The target was a bacterial DUF6966 domain-containing protein, with the sequence: MSSKDIVLSDLKLAIEQLCLHLKIDKSCIWTDHFERQLKQINDLIEYGYVEENLYELSSSVRAVYGGMGSFNDYYYPHQSKERNELIKKYGSSRDLSSKVYDLALKLKQSD

The starting design was a 63-residue minibinder: NLRVLTPREKEFSAHMRRVLESFLAEGVDPAAAREGLRAIDAGDFDRSLALYRRVGRAFEARQ

In silico complex, binder last:
Amino acid sequence: MSSKDIVLSDLKLAIEQLCLHLKIDKSCIWTDHFERQLKQINDLIEYGYVEENLYELSSSVRAVYGGMGSFNDYYYPHQSKERNELIKKYGSSRDLSSKVYDLALKLKQSD
Amino acid sequence: NLRVLTPREKEFSAHMRRVLESFLAEGVDPAAAREGLRAIDAGDFDRSLALYRRVGRAFEARQ
């Protein structure tokens, strides 16, 4: 088991947890993006990968984080019991978003 | 002069309107929220984004 296998597994989990938050907001425009990343991650885990696949995944995941009006500017204003339960169990969507970004960067790092 | 918005900026402006309307209804920085909504109506993306971020930070500070 490589260190990149661990990063992929951790990234999958973080994105799954982030998507639980995003799905509370039915109008969220980034949910489909992250679901597509999960599909790609599952393919890499199941069928294997080469370094180029990890670099492409890293770039794709991080593509929504830069610039004005990016995912970094996403706020969901409603307070709800469901949101509070997700925060207790998995942490805030803000913290999960940062974790996703950091894990995606690790895909490009040398061991 | 106001610049022409990209399709992504127009889509994000719709998101900002929905969020600012919610924050205004909850009383989160209502002066900035109203001004942000006026900036969206005027097509002033840069100003609307700055006000949207201010109101969003005010909301998170209440958590």

The site consisted mainly of target loop residues between Met68 and Gln79, flanked by Asp25, Trp30, Arg83 and Arg94. From binder helix 1, Phe12 lay against target Trp30, Gly69 and Asp73, His15 met target Tyr74, and Val19, Ser22 and Phe23 gathered around target Pro77. From binder helix 3, Phe45 and Leu49 covered target Met68, Tyr52 hydrogen-bonded to the loop backbone, and Arg53 and Glu60 formed salt bridges with target Asp73 and Arg94, respectively.

All structures and binding outcomes described here were computed, not measured. Each variant was made from the incumbent, the best binder design up to that point.

## Variant 1: position 23

With phenylalanine 23 to tryptophan in place, predicted binding was about the same as for the starting design. Phe23 had rested on target Pro77, whereas the indole lay against target Tyr75 and hydrogen-bonded to the Pro77 backbone. Binder Phe59 lost contact with target Arg83. Gains and losses may have cancelled, and the substitution was not kept.

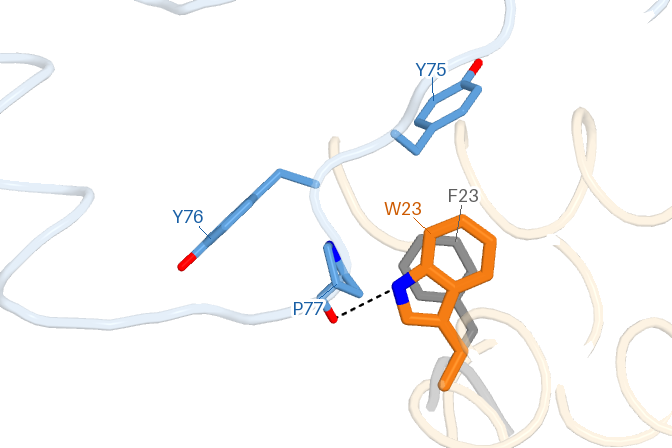
Phenylalanine 23 to tryptophan, with the old side chain in gray, the new one in orange, and target Tyr75, Tyr76 and Pro77 in blue. Throughout, dashed lines are the polar contacts of just the one model drawn; the text follows the consensus of the predictions, so the two can differ.

## Variant 2: position 52

Tyrosine 52 to leucine appeared inconsequential for predicted binding. Tyr52 had contacted target Asp73 and Tyr75 and hydrogen-bonded to their backbone, which a leucine side chain cannot do. The variant could not be placed reliably, so this tolerance went unexplained. Tyr52 was retained.

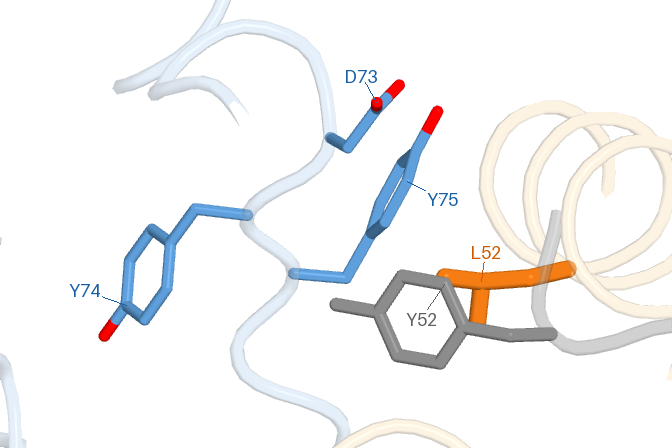
Tyrosine 52 to leucine, beside target Asp73, Tyr74 and Tyr75.

## Variant 3: position 26

In the glutamate 26 to glycine variant, modelled recognition of the target roughly equalled that of the incumbent. Glu26 had only grazed target Pro77 and His78, and glycine made no stable contact, suggesting that the side chain contributed little. Binder Phe59 again left target Arg83. The incumbent was unchanged.

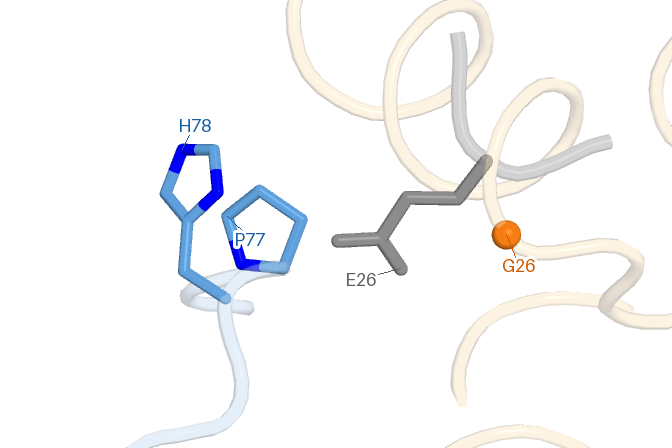
Glutamate 26 to glycine, near target Pro77 and His78.

## Variant 4: position 19

The predicted affinity conferred by valine 19 to arginine trailed that of the incumbent. Val19 had sat against target Pro77, while the arginine variant had no dependable pose. A long, charged side chain was probably ill suited to the space beside this nonpolar ring, and it was not kept.

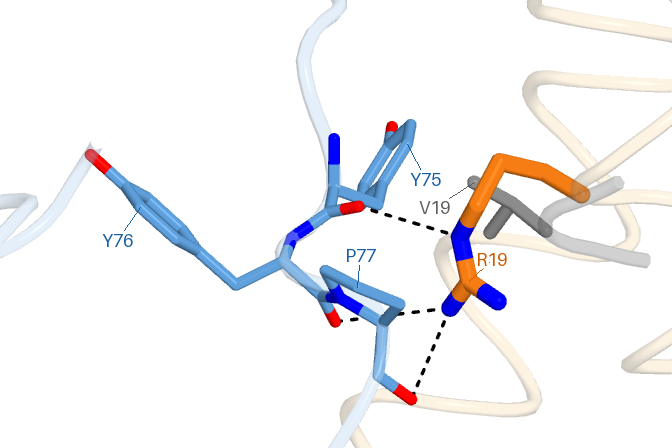
Valine 19 to arginine, with target Tyr75, Tyr76 and Pro77.

## Variant 5: position 19

Next to the incumbent, the valine 19 to alanine variant was predicted to bind better. Alanine only brushed target Pro77, where valine had made fuller contact. Elsewhere, binder Arg57 gained contact with target Tyr75, and binder Phe59 lost target Arg83. Trimming the branched side chain may have let the target loop settle more comfortably against the helices. This variant became the incumbent.

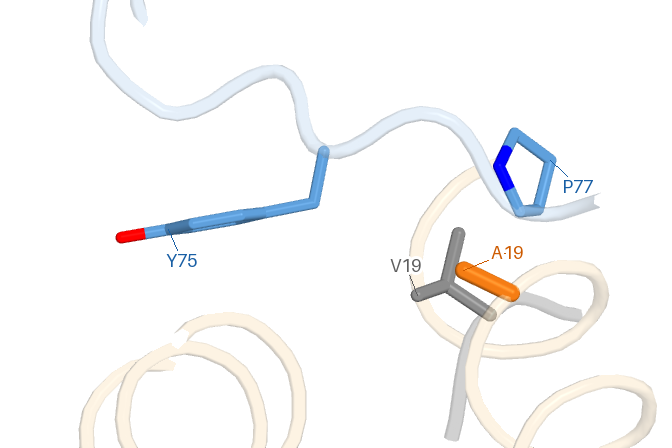
Valine 19 to alanine, with target Tyr75 and Pro77.

## Variant 6: positions 49 and 52

With leucine 49 to lysine and tyrosine 52 to serine, the modelled complex seemed far more loosely bound. Leu49 had lain against target Met68 and Asp73, and Tyr52 had engaged target Asp73 and Tyr75. No reliable pose emerged. A charge beside methionine, the loss of the aromatic ring, or both could have been responsible. Neither substitution was kept.

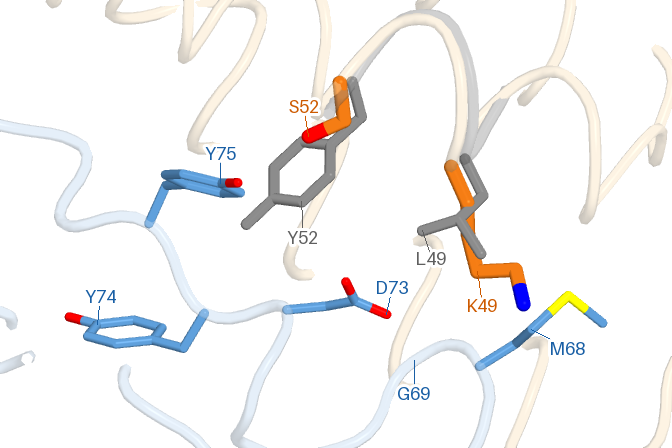
Leucine 49 to lysine and tyrosine 52 to serine, laid onto the earlier design's pose, with target Met68, Asp73 and Tyr75.

## Variant 7: position 49

With leucine 49 to tyrosine in place, predicted binding was far weaker than for the incumbent. Leucine's fit against target Met68 and Asp73 gave way to an uncertain pose. The rigid ring and its polar hydroxyl may not have fitted a space suited to an aliphatic side chain. Leu49 stayed.

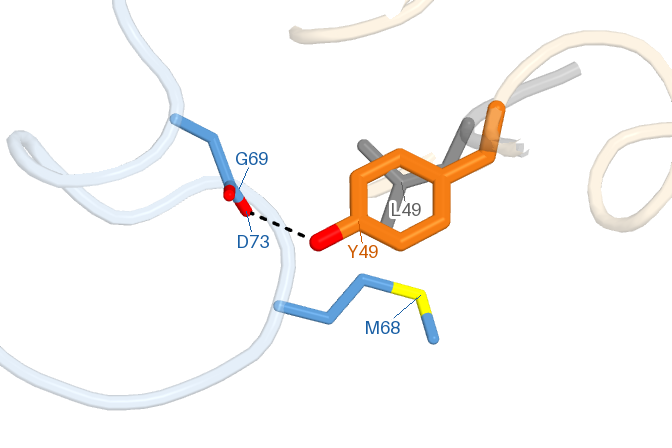
Leucine 49 to tyrosine, with target Met68, Gly69 and Asp73.

## Variant 8: positions 26 and 57

Glutamate 26 to alanine together with arginine 57 to glutamate appeared neutral for computed binding. Position 26 had no lasting target contact in either form. Glu57 leaned on target Tyr75 as Arg57 had, suggesting that this contact depended more on the side chain's methylene groups than on its charge. The pair was not carried forward.

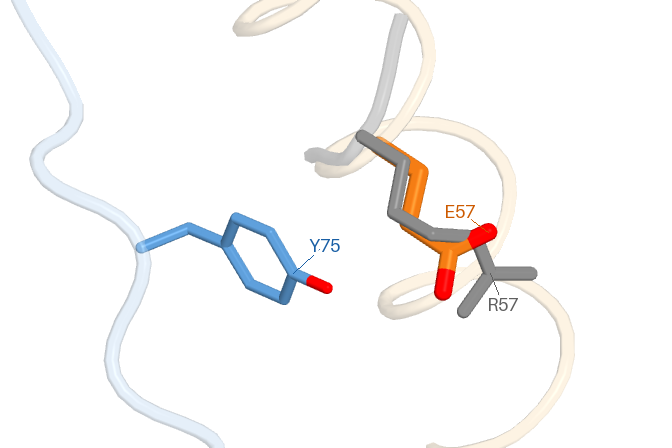
Arginine 57 to glutamate, beside target Tyr75.

## Variant 9: position 19

In the alanine 19 to leucine variant, predicted recognition was far poorer than in the incumbent. Ala19 had lightly touched target Pro77, and the leucine variant could not be positioned with confidence. Since alanine outperformed valine, arginine and leucine, limited room was a likelier constraint here than charge alone. Ala19 was retained.

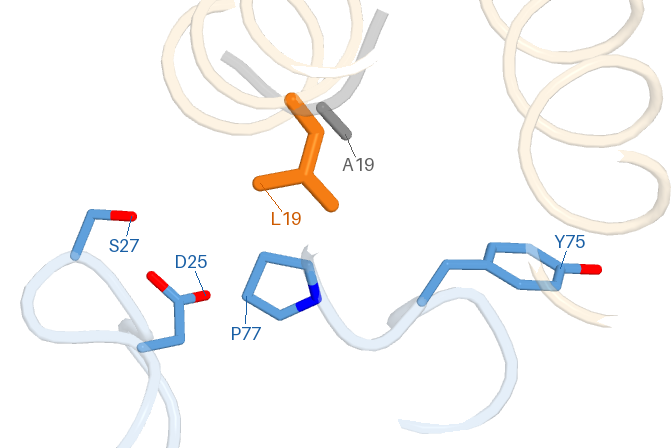
Alanine 19 to leucine, with target Asp25, Ser27, Tyr75 and Pro77.

## Variant 10: position 23

The predicted affinity conferred by phenylalanine 23 to tryptophan far exceeded that of the incumbent. Trp23 preserved phenylalanine's contact with target Pro77, extended onto target Tyr75, and hydrogen-bonded to the backbone of target Tyr76. An indole offers both a broader face and an NH donor that phenylalanine lacks.

The same substitution had been neutral in variant 1, which differed only in carrying Val19. Alanine, one helical turn away, plausibly left room for the larger ring to seat. The design with Ala19 and Trp23 became the incumbent.

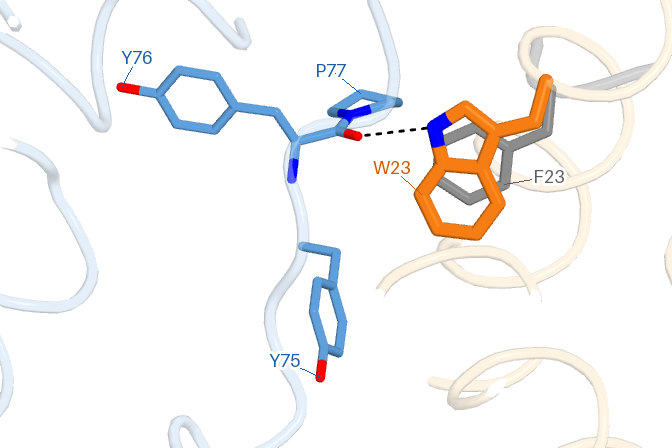
Phenylalanine 23 to tryptophan, with target Tyr75, Tyr76 and Pro77.

## Variant 11: positions 49 and 60

Next to the incumbent, the variant combining leucine 49 to phenylalanine and glutamate 60 to asparagine was predicted to bind worse. Phe49 still met target Met68 and Asp73. Asn60 hydrogen-bonded to target Arg83 but gave up glutamate's contact with target Tyr75 and its salt bridge to target Arg94. Binder Arg53 exchanged its salt bridge to target Asp73 for contact with Tyr75, and binder Gln63 lost a hydrogen bond to target Gln79. The lost charge pairs may explain the decline, although neither substitution was isolated. Both were dropped.

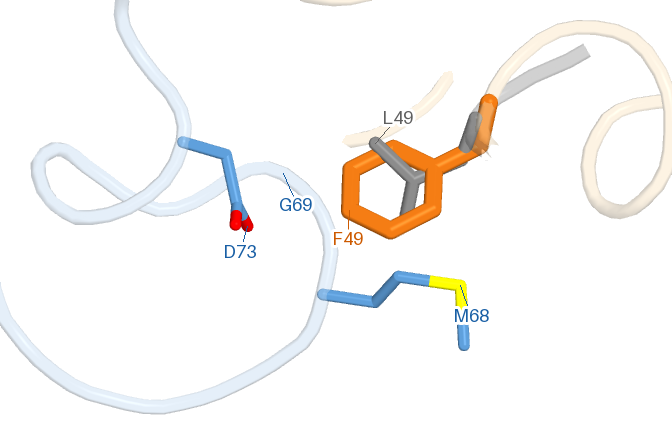
Leucine 49 to phenylalanine, with target Met68, Gly69 and Asp73.

## Variant 12: position 18

With arginine 18 to lysine, the modelled complex seemed more loosely bound. In the incumbent, Arg18 lay against target Ser27 and hydrogen-bonded to its backbone. Lys18 formed a salt bridge with target Asp25, hydrogen-bonded to target Ser27 and touched target His78, while binder Gln63 lost its bond to target Gln79. These contacts did not readily explain the decline. Arg18 stayed.

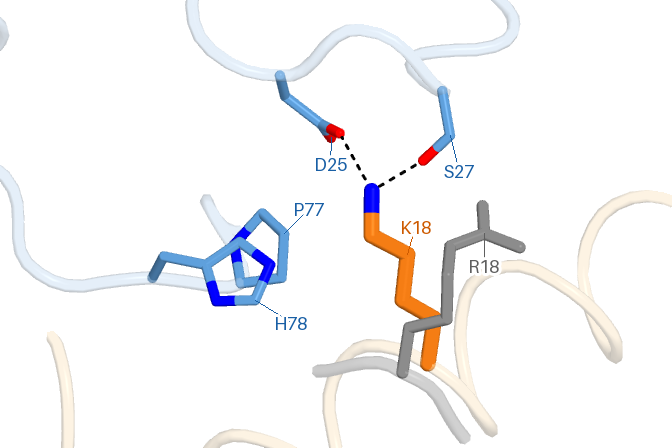
Arginine 18 to lysine, with target Asp25, Ser27, Pro77 and His78.

## Variant 13: positions 25 and 46

With alanine 25 to lysine and aspartate 46 to glutamate in place, predicted binding was stronger than for the incumbent. Position 25 made no persistent target contact before or after. Asp46 had scarcely reached target Met68, whereas glutamate, longer by a methylene, lay against it. That reach was a plausible cause, but a contribution from Lys25 could not be excluded. Both substitutions entered the incumbent.

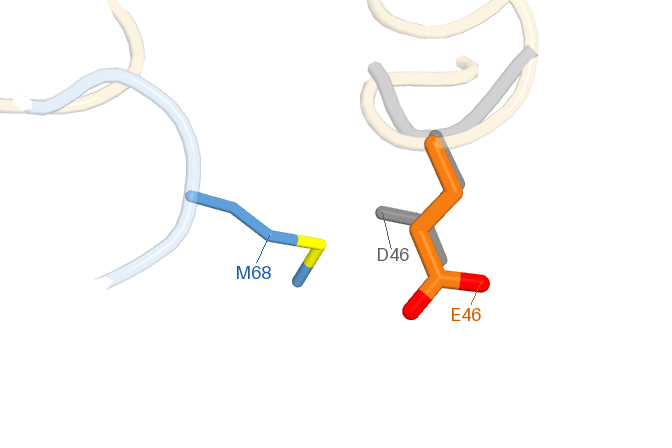
Aspartate 46 to glutamate, beside target Met68.

## Variant 14: positions 7 and 11

Proline 7 to glutamate with glutamate 11 to alanine appeared to make little difference to predicted binding. Neither residue at position 7 engaged the target steadily. Ala11 only skimmed target Ile29, on which Glu11 had rested, and binder Phe59 lost contact with target Tyr76. The incumbent stood.

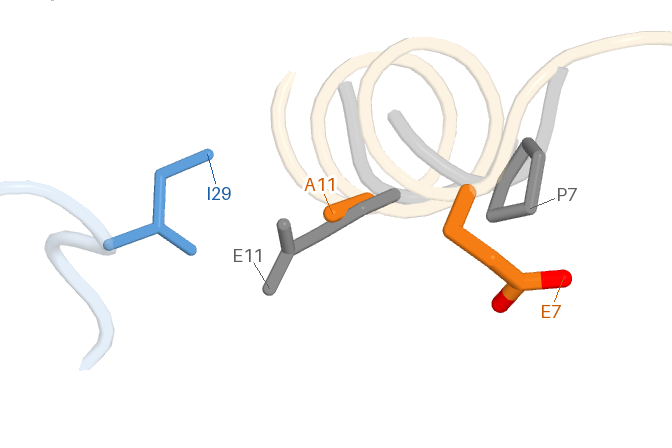
Proline 7 to glutamate and glutamate 11 to alanine, with target Ile29.

## Variant 15: position 1

In the asparagine 1 to glutamine variant, computed recognition was about equal to that of the incumbent. Neither amide held a target contact from this terminal loop position. Binder His15 gained a hydrogen bond to the backbone of target Tyr75 without evident benefit, and the substitution was not kept.

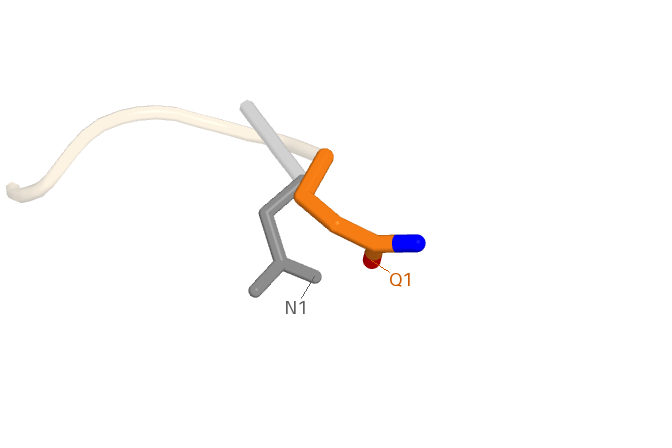
Asparagine 1 to glutamine, with no target residue close enough to be drawn.

## Variant 16: position 11

The predicted affinity conferred by glutamate 11 to alanine alone roughly matched that of the incumbent. As in variant 14, contact with target Ile29 faded and binder Phe59 parted from target Tyr76, suggesting that both contacts were dispensable. Glu11 remained.

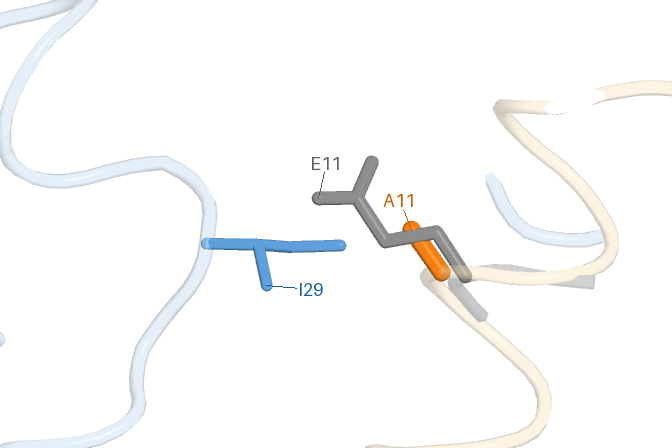
Glutamate 11 to alanine, beside target Ile29.

## Variant 17: positions 57 and 60

Next to the incumbent, the variant with arginine 57 to glycine and glutamate 60 to tyrosine was predicted to bind far worse. Gly57 kept little of arginine's contact with target Tyr75. Tyr60 lay against target Tyr75 and Arg94 and hydrogen-bonded to the Tyr76 backbone, but the salt bridge to Arg94 was gone. Target Tyr76 also lost its hydrogen bond from binder Trp23 and its contact with binder Phe59. The missing charge pair, a disturbed tryptophan and a helix loosened by glycine could each have contributed. Neither substitution was kept.

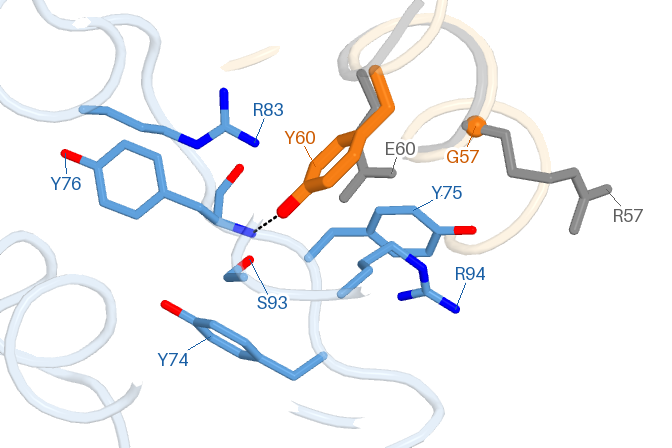
Arginine 57 to glycine and glutamate 60 to tyrosine, with target residues including Tyr75, Tyr76 and Arg94.

## Variant 18: position 8

With arginine 8 to tyrosine, the computed complex seemed more loosely bound. Arg8 had made only glancing contact with target Val64, Gly69 and Ser70. Tyr8 settled on target Gly69 and hydrogen-bonded to its backbone, while binder Phe59 lost target Tyr76. That loss had been tolerated in variants 14 and 16, so the contacts left the result unexplained. Arg8 was retained.

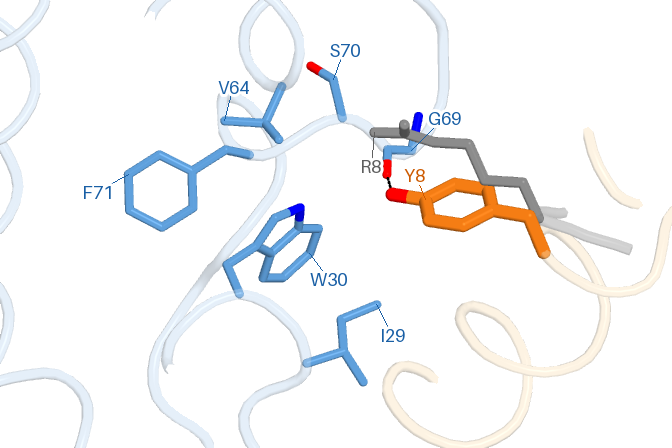
Arginine 8 to tyrosine, with target residues including Val64, Gly69 and Ser70.

## Final design and target preferences

The best design overall was variant 13: NLRVLTPREKEFSAHMRRALESWLKEGVDPAAAREGLRAIDAGDFERSLALYRRVGRAFEARQ

It carried valine 19 to alanine, phenylalanine 23 to tryptophan, alanine 25 to lysine and aspartate 46 to glutamate. Its interface was modelled with confidence, and its predicted binding was far better than that of the starting design.

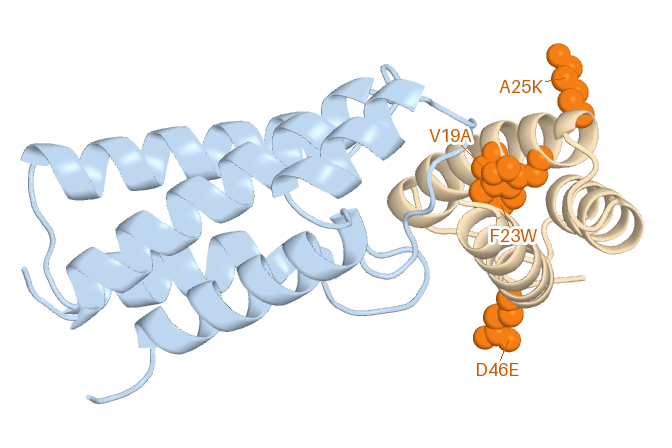
The final complex, with the target in pale blue, the binder in pale orange, and side chains that differ from the start as orange spheres.

The predictions favored a binder fitted closely around the target loop from Met68 to Pro77. On binder helix 1, they favored a small residue at 19 paired with tryptophan at 23, whose ring covered target Tyr75 to Pro77 and bonded to the backbone. Arginine was preferred to lysine at 18 and to tyrosine at 8. On helix 3, they favored leucine at 49 against target Met68 and, on the evidence of paired substitutions only, glutamate at 46 beside that methionine and glutamate at 60 opposite target Arg94. Binder Phe12, His15, Ser22, Phe45, Arg53 and Phe59 also lined the interface but were never varied, while positions 1, 7, 11 and 26 tolerated the changes tried.

The predictions argued against bulky residues at 19, tyrosine at 49, lysine at 49 combined with serine at 52, and the combinations that removed the acid at 60. Added hydrogen bonds alone did not assure better predicted binding, which seemed to depend more on side chains sized for the available space and for one another.